The target is a bacterial cytoplasmic protein, possibly one domain of it: MEALFDPRDLLELAAARMPFGKYRGWLLIDLPEPYVVWFARQGFPEGKLGRMLQALYEIKANGLEALFDPLREPFRPHEKRR

The starting antibody Fv, numbered sequentially along each chain (H: for heavy, L: for light; target residues have no prefix): VH: EVQLVQSGPEVKKPGASIKVSCRASGYTSSSYIITWVRQAPGQGLEWMGWIFPGLPITNSAQKFQGRVTMTTDTSTSTAYMEVRSLRSDDTAVYYCARRVIFFRSGKNKDYWGQGTLVTVSS VL: DIVMTQSPLSLPVTLGQPASISCRSSRGLRSPGGPLKVNWFQQRPGQSPRRLIHNVDVRASGVPDRFSGSGSRTDFTLKISRVEAEDVGVYYCMQTAKEPYTFGQGTKVEIK

All structures and effects on binding here are computed predictions, not measurements.

The first trial, H:W50→M with H:L55→V, is strongly disfavored by the calculation. In the starting design, these CDR-H2 residues cover hydrophobic surface, the tryptophan over L64, A66 and L67 and the leucine against L11. Smaller side chains may leave it underfilled, but the variant has no reliable pose to check.

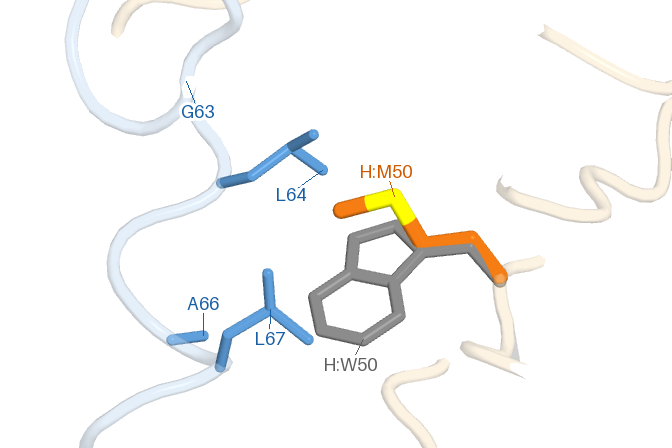
H:W50→M laid onto the earlier pose near G63, L64, A66 and L67, with the old side chain gray, the new one orange and target residues blue. Here and below, any dashes link polar atoms that lie close in one sampled model; the text follows the consensus of the predictions, so the two can differ.

The calculation also strongly disfavors H:P53→V with H:I101→F. In CDR-H3, the phenylalanine turns faint contacts into packing against N62 and L64 and makes a backbone hydrogen bond with A3. The valine loses proline's slight touch on P7, and the L:G33 hydrogen bond to R41 disappears. Removing proline may loosen CDR-H2, though neither mutation is isolated.

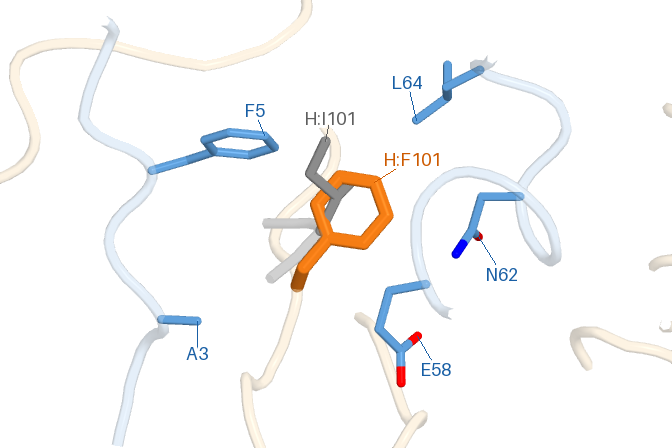
H:I101→F with A3, F5, E58, N62 and L64.

Next, H:W50→F with L:K37→V is disfavored. The smaller ring keeps A66 and L67 but lets go of L64. In CDR-L1, valine meets G63 but cannot make lysine's salt bridge to E33 or its hydrogen bond to the K60 backbone. L:R30 picks up E33, apparently without making up the difference.

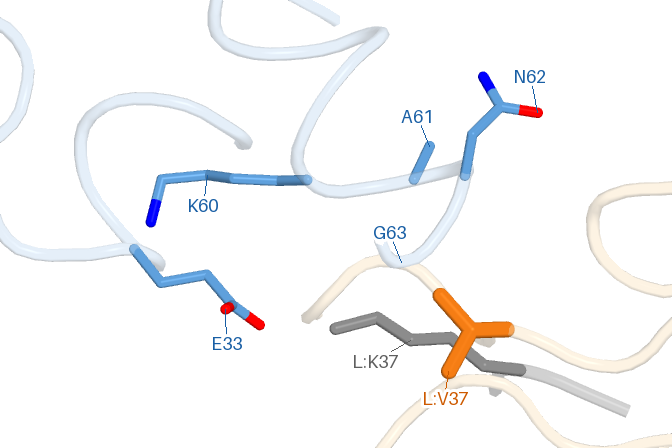
L:K37→V with E33, K60, A61, N62 and G63.

Combining H:S31→V and H:L55→W is heavily disfavored. Valine stays against F5 in CDR-H1 but lacks the hydroxyl that bonded to the F5 and D6 backbone. Tryptophan reaches beyond L11 to L10 and L71, while H:F52 loses P7. The added bulk may disturb neighboring packing.

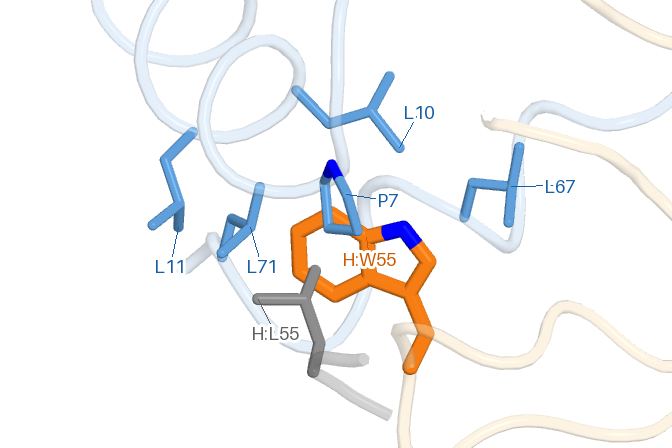
H:L55→W with P7, L10, L11, L67 and L71.

The calculation disfavors the trial of H:N59→W, H:R99→Y and L:H54→W. Both tryptophans firm up marginal contacts, H:W59 with A66 and the framework residue L:W54 with E58 and A61. Tyrosine, however, loses the arginine's hydrogen bond to N62, which L:R51 now contacts. Losing a positive charge near acidic E58 could contribute.

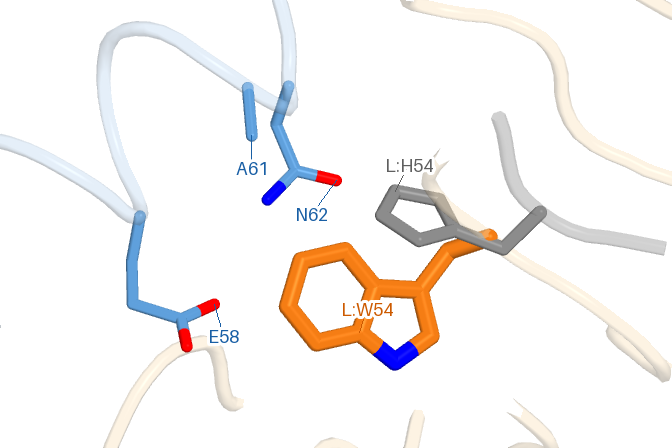
L:H54→W with E58, A61 and N62.

H:Y27→L, H:S31→V and H:N59→I are disfavored together. Leucine trades a light touch on L4 for contact with E2, and isoleucine settles against A66. Valine again replaces serine's hydrogen bonds with simple packing, so both trials containing it suggest that this stretch of target backbone prefers a polar partner.

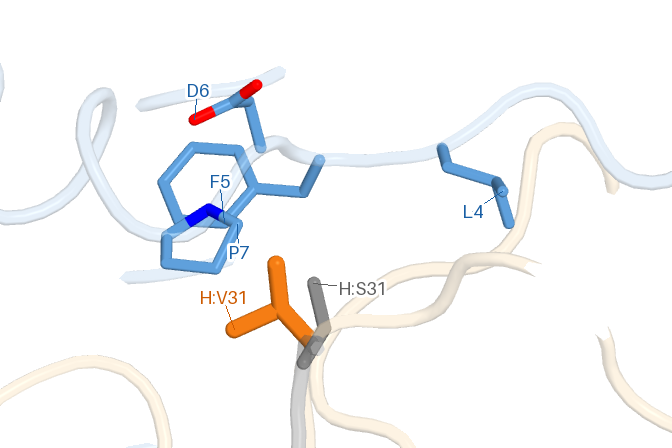
H:S31→V with L4, F5, D6 and P7.

The calculation is indifferent to H:F102→I with L:P32→Y. The phenylalanine only grazes A3 in this pose, so little is lost when isoleucine makes no lasting contact. Tyrosine rests more fully against P34 than proline did, without an overall gain.

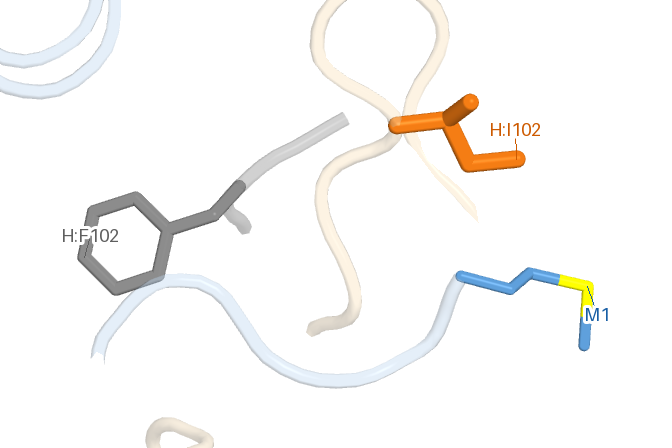
H:F102→I near M1, with the old binder laid onto the new pose.

Pairing H:I101→W with L:H54→D is disfavored. Tryptophan reaches F5, N62 and L64, while aspartate only brushes N62, and the bond to R41 is lost. As with phenylalanine, a large ring at H:101 adds contacts in a design that fares worse. Crowding is possible, as is repulsion between the aspartate and E58.

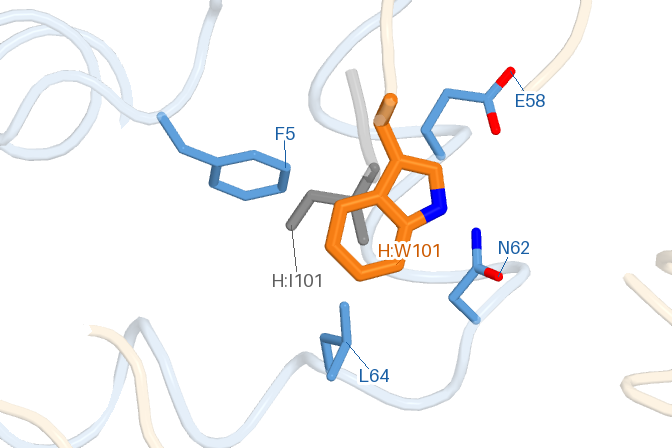
H:I101→W with F5, E58, N62 and L64.

The trial of H:Y27→P, H:F52→K and L:T96→Y is likewise disfavored by the calculation. H:F52 spans P7, L10 and L67, whereas lysine keeps only L67 and brings a charge to a nonpolar patch, a plausible cost. Proline loses the faint L4 contact, and the new CDR-L3 tyrosine leans on N62.

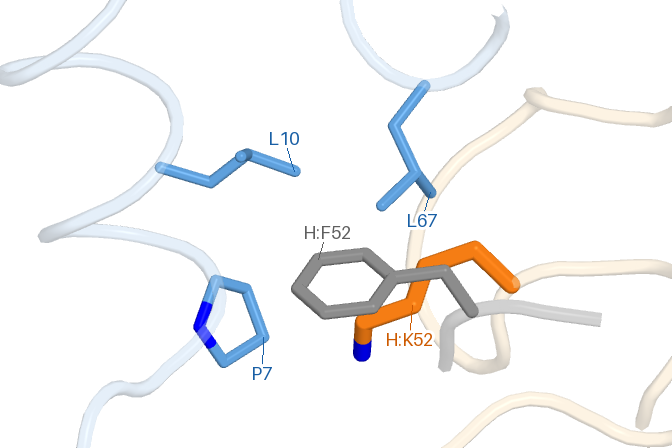
H:F52→K with P7, L10 and L67.

For H:F52→T, H:F102→I and H:S105→A, the calculation is strongly unfavorable. No dependable pose emerges. Since H:F102→I was tolerated earlier and H:S105 hardly reaches Q54, the main suspect is replacing the H:F52 ring with a short polar side chain.

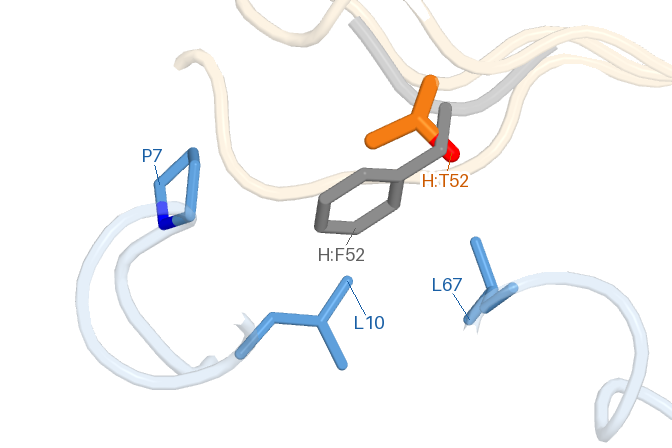
H:F52→T with P7, L10 and L67.

H:L55→V with H:F103→W is sharply disfavored. The shorter valine gives up L11 and just skims P7, while tryptophan leaves phenylalanine's partner L4 for a glancing contact with Q54. Both hydrophobic contacts fade, and a new salt bridge from L:K37 to E65 evidently does not compensate.

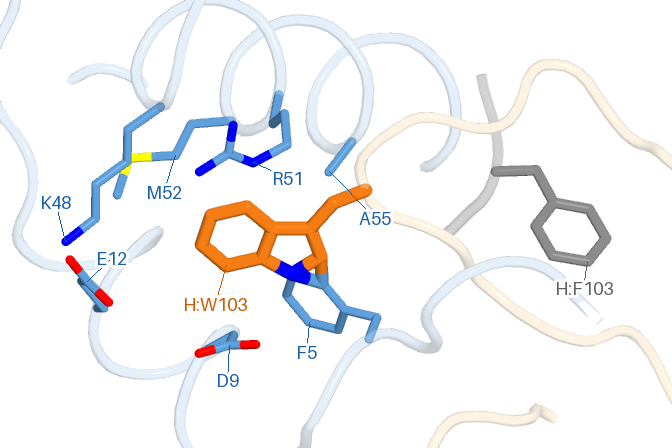
H:F103→W with F5, D9, E12, K48, R51, M52 and A55, the old binder laid onto the new pose.

The CDR-L3 pair L:T96→V and L:Y101→H is favored by the calculation. Valine, shaped like threonine but nonpolar, closes up against N62 and G63. Histidine keeps tyrosine's hydrogen bond to the G63 backbone and adds packing there. Glycine has no side chain, so compact residues may be able to approach closely.

The pose also shifts, bringing H:Y32 and H:P53 onto F5. The R41 bond goes here too, so its loss alone probably does not explain the earlier setbacks. Both mutations carry forward in the best design so far.

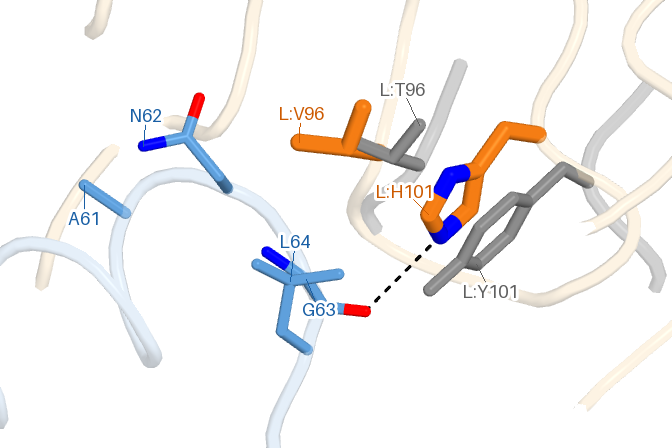
L:Y101→H and L:T96→V with A61, N62, G63 and L64.

On that background, H:S105→V with L:K98→Q is neither favored nor disfavored. Neither original residue holds a steady contact, and afterward only the glutamine grazes R82. Both positions seem peripheral, and the mutations are not kept.

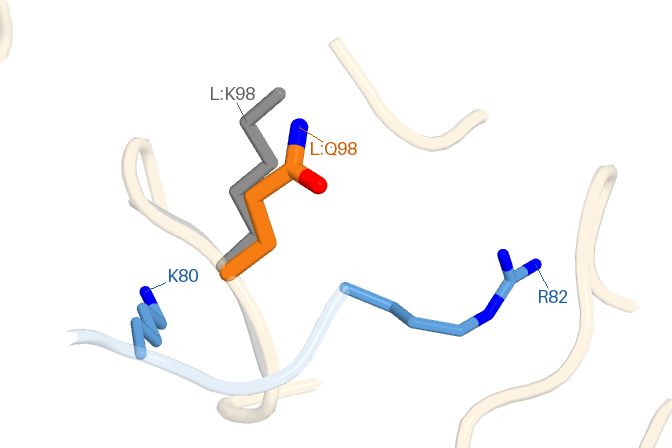
L:K98→Q with K80 and R82.

The calculation sees little difference with H:I33→V, H:N108→Q and L:G34→H. Valine moves from L67 to L64, the longer glutamine hydrogen-bonds to E58, and histidine lies against E33 and P34, which glycine scarcely reached. Meanwhile L:S31 loses its bond to E33 and L:P35 leaves K60. Gains and losses may cancel, and the best design so far stands.

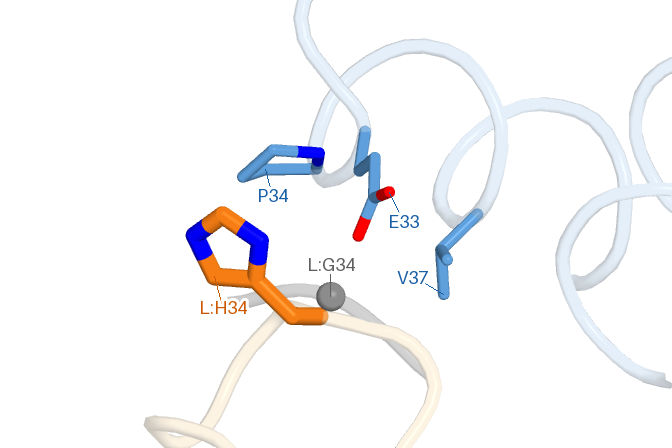
L:G34→H with E33, P34 and V37.

H:L55→Y with H:R99→L is disfavored. In the current pose, the arginine forms a salt bridge with E58 and a hydrogen bond to N62, neither of which leucine can supply. Tyrosine contacts L71 in place of leucine's P7. The binder shifts, losing the H:Y32 and H:P53 contacts with F5 and the H:S31 bond to D6, so the damage appears to spread beyond the mutated sites.

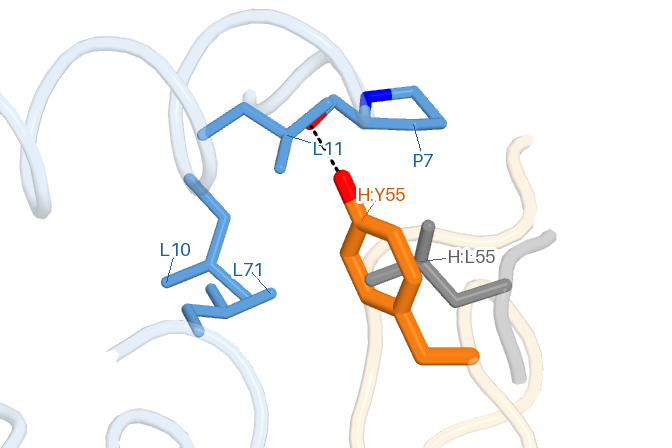
H:L55→Y with P7, L10, L11 and L71.

The calculation favors H:S30→G, L:G34→H and L:P35→I. Isoleucine retains proline's contacts with E33, V37, K60 and A61 and extends to Y57. It also has the backbone NH that proline lacks, which plausibly accounts for its new backbone hydrogen bond to E33. Histidine again covers E33 and P34, glycine only brushes L4 and F5, and elsewhere H:R104 bonds to the L4 backbone.

Because L:G34→H brought no gain in its earlier combination, the isoleucine is an appealing explanation, but it is never tested alone. All three mutations join the best design so far.

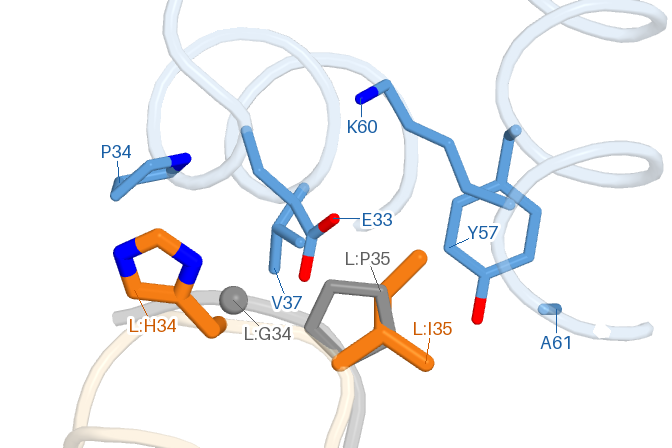
L:P35→I and L:G34→H with E33, P34, V37, Y57, K60 and A61.

H:S29→D with H:S105→V is neutral in the calculation. Aspartate loses serine's marginal contact with L4, and H:105 again stays clear of the target. Contacts reshuffle elsewhere, with H:R99 bonding to N62 and H:R104 releasing the L4 backbone, for no net benefit. Neither mutation is kept.

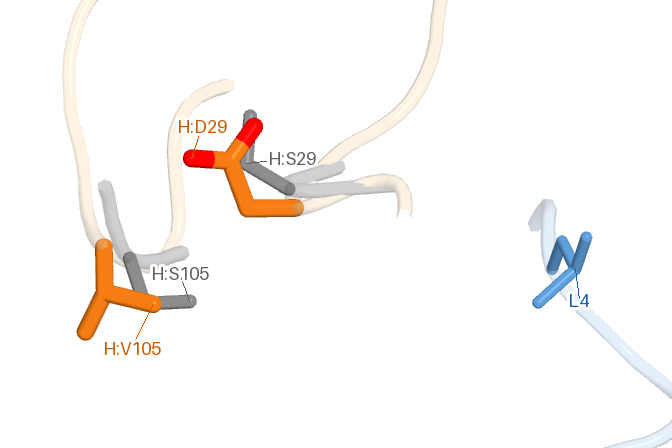
H:S29→D and H:S105→V with L4.

The best design overall carries H:S30→G, L:G34→H, L:P35→I, L:T96→V and L:Y101→H. The calculation strongly favors it over the start and models its interface with confidence.

Its sequence is: VH: EVQLVQSGPEVKKPGASIKVSCRASGYTSGSYIITWVRQAPGQGLEWMGWIFPGLPITNSAQKFQGRVTMTTDTSTSTAYMEVRSLRSDDTAVYYCARRVIFFRSGKNKDYWGQGTLVTVSS VL: DIVMTQSPLSLPVTLGQPASISCRSSRGLRSPGHILKVNWFQQRPGQSPRRLIHNVDVRASGVPDRFSGSGSRTDFTLKISRVEAEDVGVYYCMQVAKEPHTFGQGTKVEIK

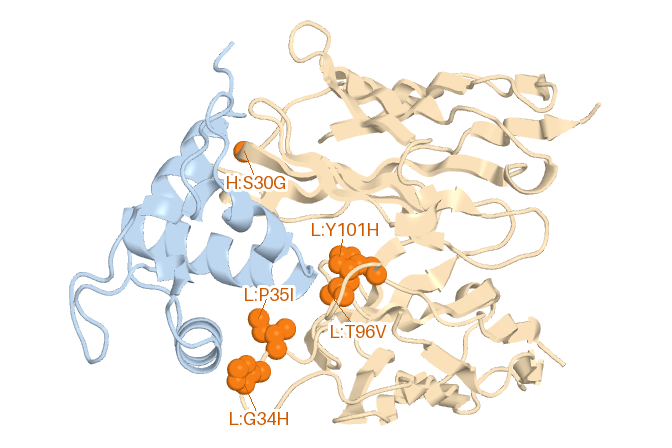
The whole final complex, with the target pale blue, the binder pale orange and side chains that differ from the start as orange spheres.

For this target, the predictions favor broad aromatic cover of the hydrophobic surface: H:W50 over L64, A66 and L67, and H:F52 over F5, P7, L10 and L67. Mid-sized aliphatic residues at H:55 and H:101 support them, and in the final pose H:F102 also meets L10, L13 and A55. Around that core, the models favor a hydroxyl at H:31 for the D6 backbone and D9, with positive charges facing the acidic residues: H:R99 at E58, H:R104 at D9 and L:K37 at E33 and E65.

The predicted gains come with compact side chains at L:96 and L:101 against the N62–G63 turn, and with isoleucine at L:35 reaching V37, Y57 and A61. The predictions argue against shrinking H:W50 or H:F52, resizing H:L55, putting large rings at H:101, or swapping H:S31, H:R99 or L:K37 for more hydrophobic residues, even where new contacts appear. Every trial combines mutations, so these preferences for individual positions remain inferences.